# Side-chain swaps in a nanobody against a NifU family protein

The nanobody covers a helical surface of a NifU family protein from Actinomycetes, where a tyrosine and aliphatic side chains lie among acidic residues and arginines. Structures and binding effects alike are computed, and none has been measured experimentally.

Target sequence: DVQLADAVRRLLAGDVGDYVRSHGGAIELVHVRHGVVTVAMRGACHGCPASAFTLRARFERRLREECPALVAVESD

Starting nanobody: DVQLQASGGGSVQAGGSLRLSCVASQNIDSFFFMGWYRQVPGSQRERVALIGDDGTLYAGSVEGRFTISRDNAKNSIYLQMNNLKPEDSAVYYCRADLKREYWGQGTQVTVSS

Numbering is sequential along each chain and follows no antibody scheme. All swaps are in the nanobody, and its partner's residues are labelled "target". Each candidate is compared with the working design, the best so far.

## 1. S30->K + F32->Y + G55->L

With S30->K + F32->Y + G55->L, predicted affinity falls sharply, and no reliable pose emerges. In CDR1, S30 makes a backbone hydrogen bond with target R61, and F32 lies against target V16, V20, R58 and R62. G55 in CDR2 bonds through backbone to target Y19. An added hydroxyl or added bulk could disturb these contacts, but the effects cannot be separated.

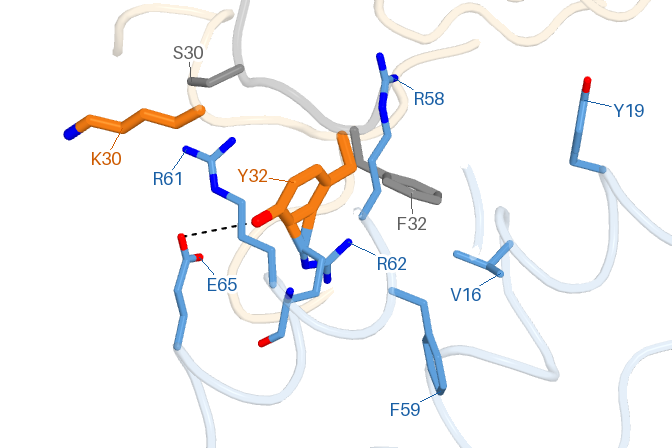
F32->Y and S30->K near target V16, R58, R61 and R62, with old side chains gray, new ones orange and target residues blue. The close-ups each come from a single predicted structure, whose polar contacts are dashed; the discussion ignores those that don't recur across predictions.

## 2. L57->Y

L57->Y is expected to give a much weaker binder. The CDR2 leucine rests on target D18 and S22, whereas the tyrosine variant cannot be placed with confidence. The ring may fit this spot poorly.

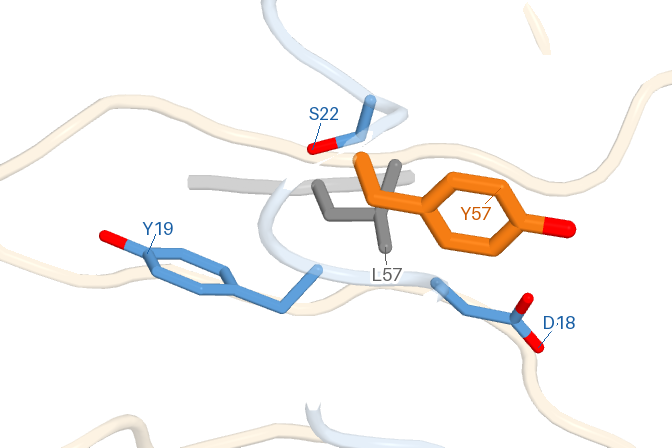
L57->Y beside target D18, Y19 and S22.

## 3. F31->Q + G55->W + R100->W

F31->Q + G55->W + R100->W comes out far behind in the prediction, with its position uncertain. F31 and R100 only graze the target. Crowding where G55 meets target Y19 is therefore a plausible, though not isolated, cause.

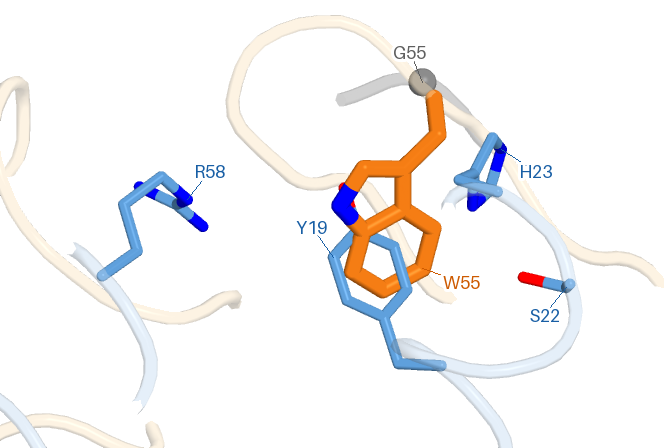
G55->W overlaid on the earlier pose, with target Y19, S22 and H23.

## 4. F33->R

After F33->R, predicted binding is much weaker and no dependable pose remains. The CDR1 phenylalanine covers target D15, V16 and Y19. Arginine could in principle pair with the aspartate, but it probably cannot replace the ring's nonpolar packing.

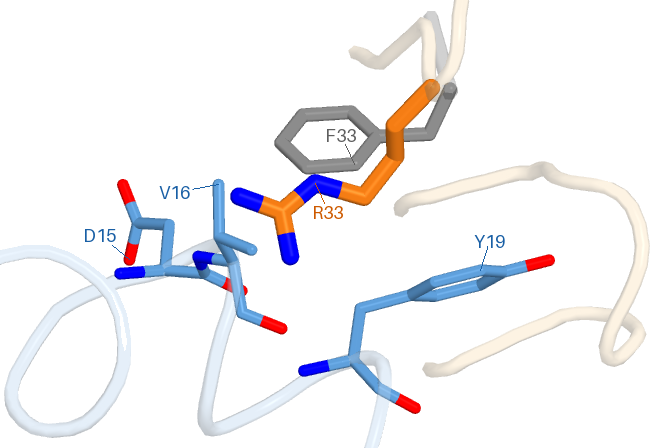
F33->R superimposed on the earlier pose, with target D15, V16 and Y19.

## 5. D53->E + D54->E + K99->F

Under D53->E + D54->E + K99->F, the modelled interface deteriorates. E53 loses the salt bridge that D53 makes with target R58. E54 gains a hydrogen bond to target S51, but both it and T56 lose backbone bonds to target H23. In CDR3, F99 keeps contact with target E65 and adds R61 and R62, apparently too little to offset the CDR2 losses.

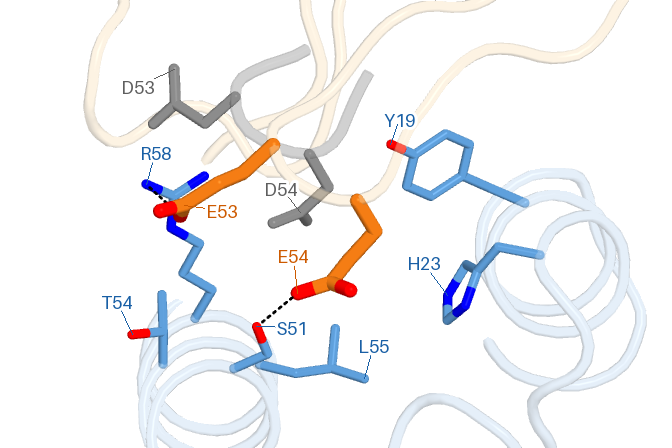
D54->E and D53->E among target Y19, H23, S51 and R58.

## 6. G52->H + K99->D + R100->Q

G52->H + K99->D + R100->Q leaves predicted affinity about level and is not kept. H52 trades glycine's backbone bond to target Y19 for packing against target Y19, T54, L55 and R58, while L50 and D54 lose their hold on that tyrosine. D99 brings a like charge near target E65, and Q100 stays peripheral. Gains and losses may cancel.

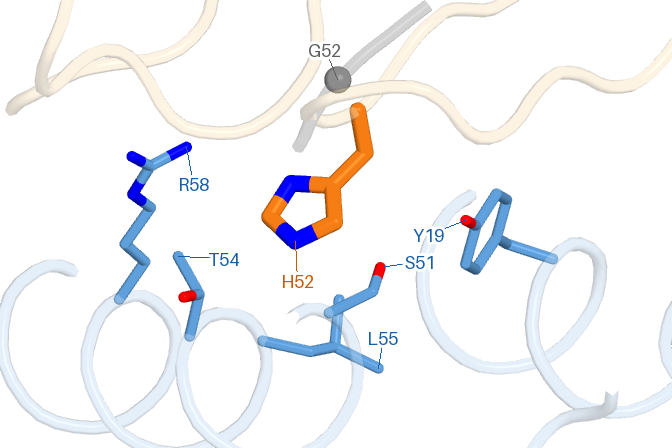
G52->H with target Y19, T54, L55 and R58, the old binder overlaid on the new pose.

## 7. F32->H + D97->Y + L98->D

For F32->H + D97->Y + L98->D, predicted affinity drops steeply, and the pose is unresolved. Histidine makes the well-packed position 32 more polar, and tyrosine cannot reproduce the D97 salt bridge to target R62. Either could matter, as could a new charge at the marginal L98.

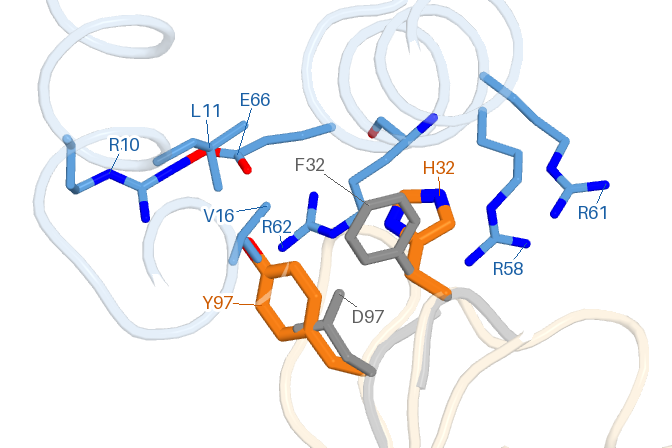
F32->H and D97->Y placed on the earlier pose, with target V16, R58 and R62.

## 8. F33->L + D54->Y + T56->K

F33->L + D54->Y + T56->K is expected to be a far weaker binder and yields no trustworthy pose. It removes the F33 ring from target V16 and Y19 while enlarging two CDR2 residues that bond through backbone to target H23. No single swap can be blamed.

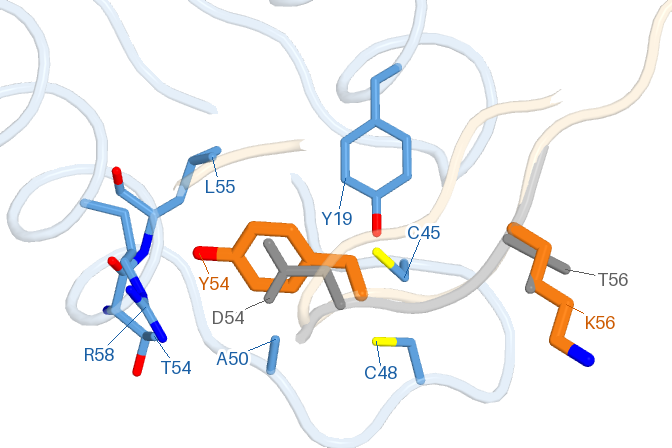
D54->Y and T56->K with target Y19, T54, L55 and R58.

## 9. G55->V

With G55->V, predicted binding weakens greatly, and the model settles on no clear placement. Glycine permits tight turns and close approach, which its backbone bond to target Y19 may require. That would also fit the leucine and tryptophan candidates.

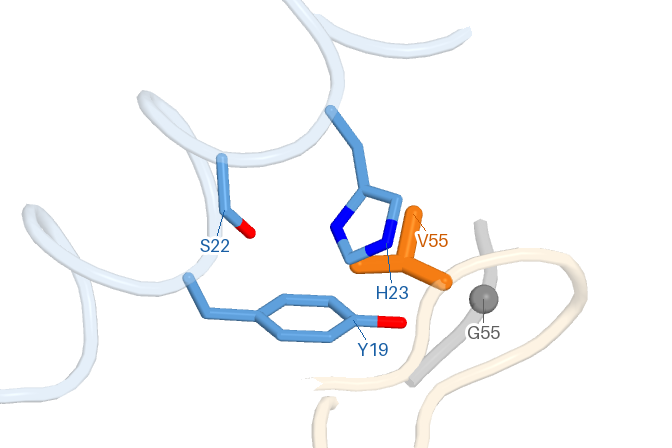
G55->V set onto the earlier pose, with target Y19, S22 and H23.

## 10. L50->V

L50->V comes out ahead in the prediction and becomes the working design. Valine in CDR2 still packs against target Y19. F32 now reaches target F59 and D54 leans on target R58, while S30 loses its bond to target R61. The gain may reflect a small resettling of the loops more than any contact of valine itself.

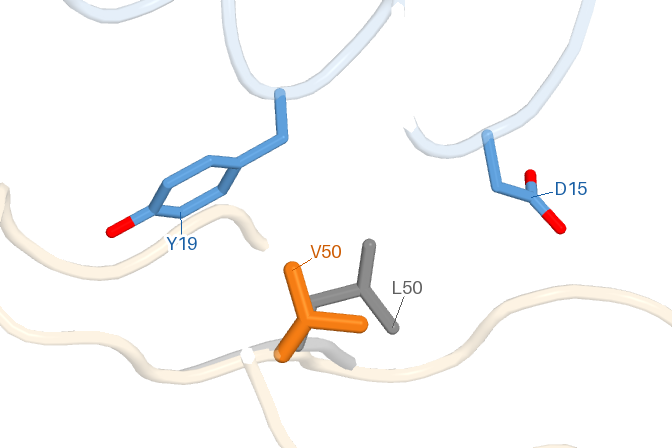
L50->V next to target D15 and Y19.

## 11. V50->W + G52->I + L57->H

V50->W + G52->I + L57->H makes the modelled interface deteriorate badly, leaving no credible pose. V50 and G52 both meet target Y19, and L57 touches target S22. The combined bulk may crowd this helix, although position 52 has accommodated histidine in another combination.

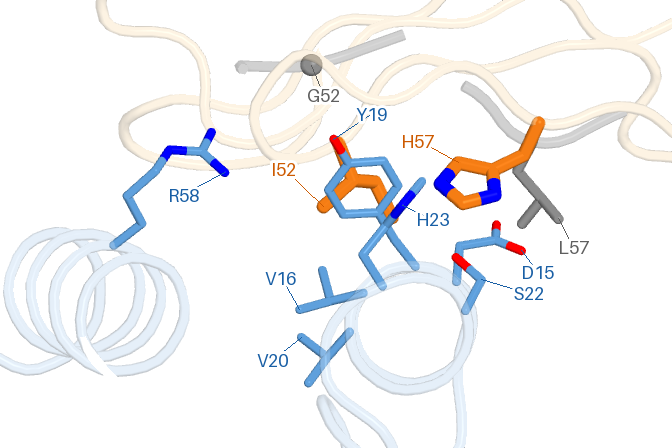
G52->I and L57->H overlaid on the earlier pose, with target Y19, S22 and H23.

## 12. I51->Y + T56->I + D97->L

Predicted affinity for I51->Y + T56->I + D97->L falls a long way, and the pose is indeterminate. I51 only brushes target Y19, and T56 bonds through backbone to target H23. Leucine removes the D97 charge that pairs with target R62, a possible but unisolated cause.

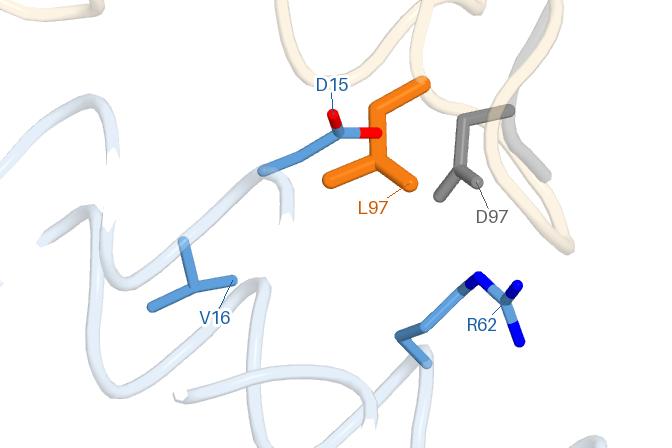
D97->L with target D15, V16 and R62.

## 13. D53->T

D53->T lands far behind in the prediction, without a reliable placement. D53 packs against target R58 and forms a salt bridge with it, which neutral threonine cannot do. That loss may matter in this V50 background, but no new contacts are available to confirm it.

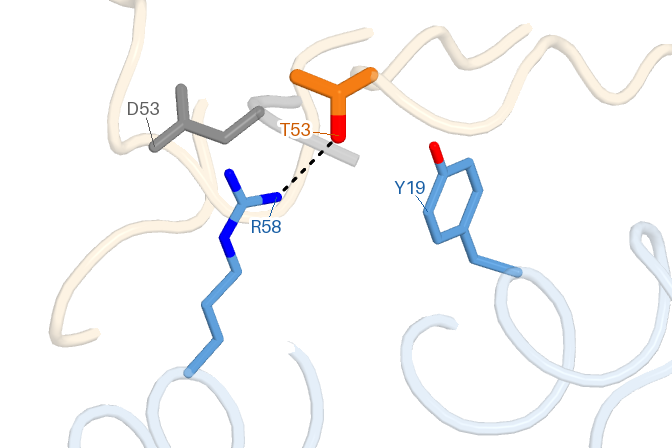
D53->T near target Y19 and R58.

## 14. L57->I

L57->I gives much weaker predicted binding and no convincing pose. Isoleucine matches the size of the leucine that touches target S22 but branches closer to the backbone. Together with the tyrosine result, this suggests that shape matters here beyond hydrophobicity.

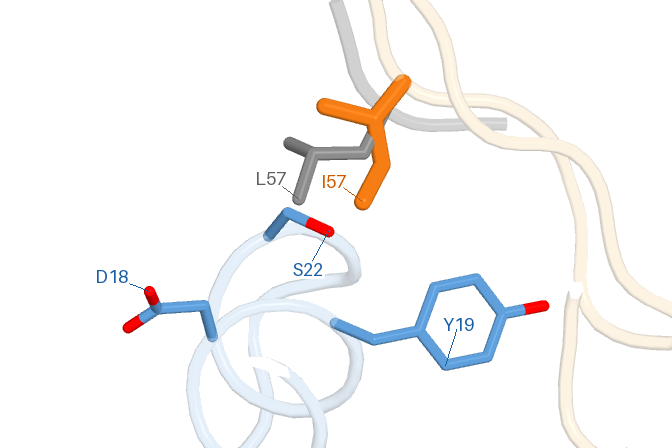
L57->I alongside target D18, Y19 and S22.

## 15. F33->W

With F33->W, the nanobody is expected to bind far more weakly, and its pose is uncertain. Tryptophan keeps an aromatic face for target D15, V16 and Y19 but is larger. Since arginine also fares poorly, the site seems fitted to phenylalanine's size and character.

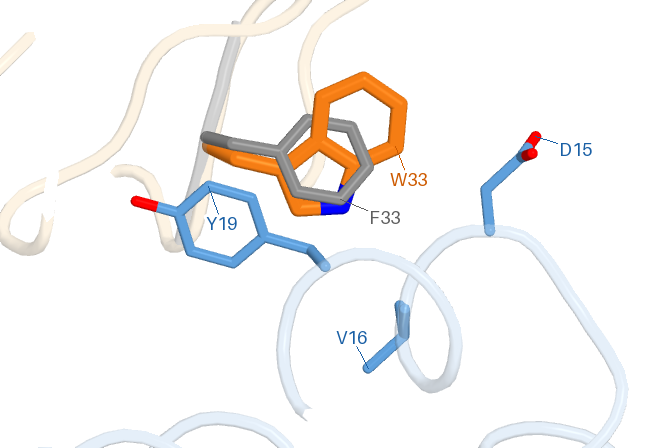
F33->W superimposed on the earlier pose, with target D15, V16 and Y19.

## 16. F32->V + L57->Y + R100->G

F32->V + L57->Y + R100->G sharply lowers predicted affinity, and no firm pose is found. Valine is probably too short to span target V16, Y19, V20, R58, F59 and R62 as F32 does. R100 is peripheral, but L57->Y is damaging alone in the starting design and could account for this result.

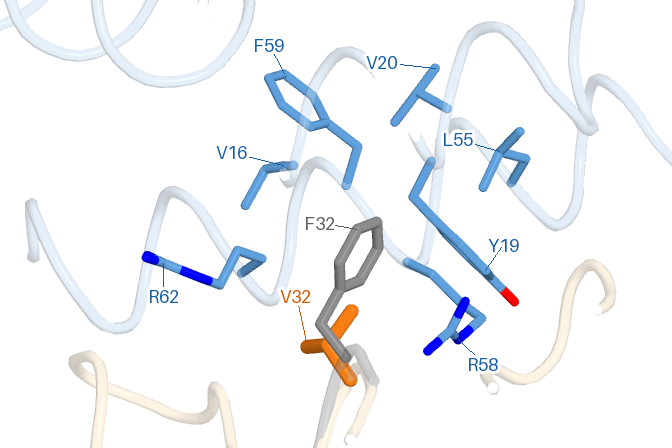
F32->V placed on the earlier pose, with target V16, V20, F59 and R62.

## 17. S30->K + V50->L + D53->T

With S30->K + V50->L + D53->T, predicted affinity rises, and the candidate becomes the working design. T53 replaces the salt bridge to target R58 with a hydrogen bond, the restored L50 packs on target Y19, and K30 makes no stable contact. L57 loses contact with target S22, and R95 loses its packing on target D15. These contacts do not explain the gain. Given candidate 13, threonine's effect evidently depends on the accompanying swaps.

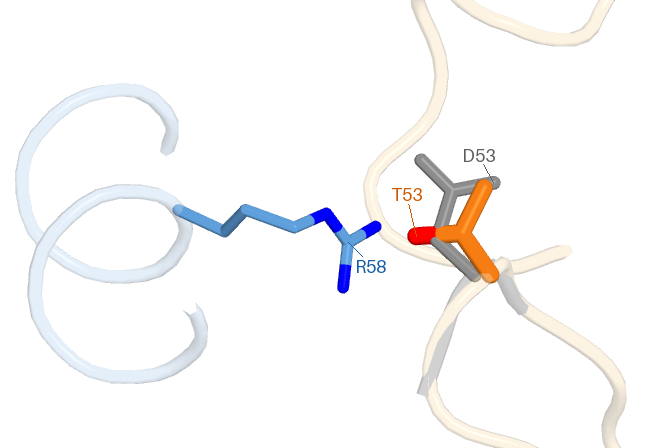
D53->T facing target R58.

## What the target wants from a binder

Candidate 17 is the best design overall, differing from the start by S30->K + D53->T. It comes out far ahead of the start in the prediction, with moderate confidence in its interface.

Final nanobody: DVQLQASGGGSVQAGGSLRLSCVASQNIDKFFFMGWYRQVPGSQRERVALIGTDGTLYAGSVEGRFTISRDNAKNSIYLQMNNLKPEDSAVYYCRADLKREYWGQGTQVTVSS

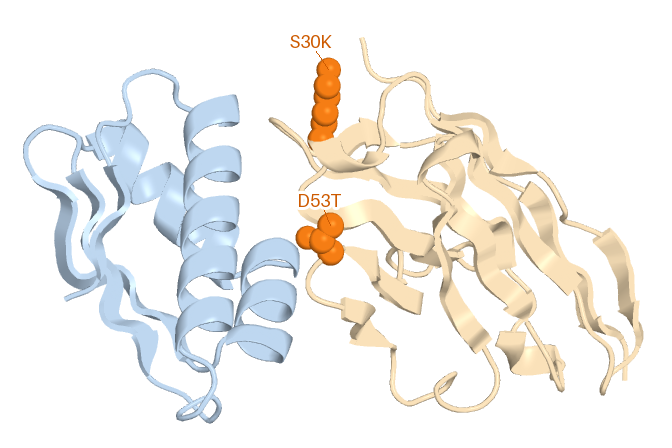
The final complex, with the target pale blue, the binder pale orange and side chains that differ from the start as orange spheres.

The predictions favor a nonpolar center with charged partners around it. F32 spans both target helices, from V16, Y19 and V20 to L55, R58, F59 and R62, while F33 covers target D15, V16 and Y19. Target Y19 also takes leucine or valine at binder position 50 and backbone bonds from G52, D54 and G55. D54 and T56 bond to target H23.

Around this center, framework R47 pairs with target D15 and D18, and both Y37 and R95 engage target D15. D54 pairs with target R58, and D97 with target R62. These pairings are retained features whose individual value is untested. Position 53 can offer target R58 a charge or a hydroxyl, depending on context.

The single swaps argue most clearly for keeping phenylalanine at 33, glycine at 55 and leucine at 57. The predictions disfavor a larger or charged residue at 33, added bulk at 55, and a ring or beta-branched side chain at 57. Replacing F32 or D97 also looks risky, although that evidence comes only from combined swaps.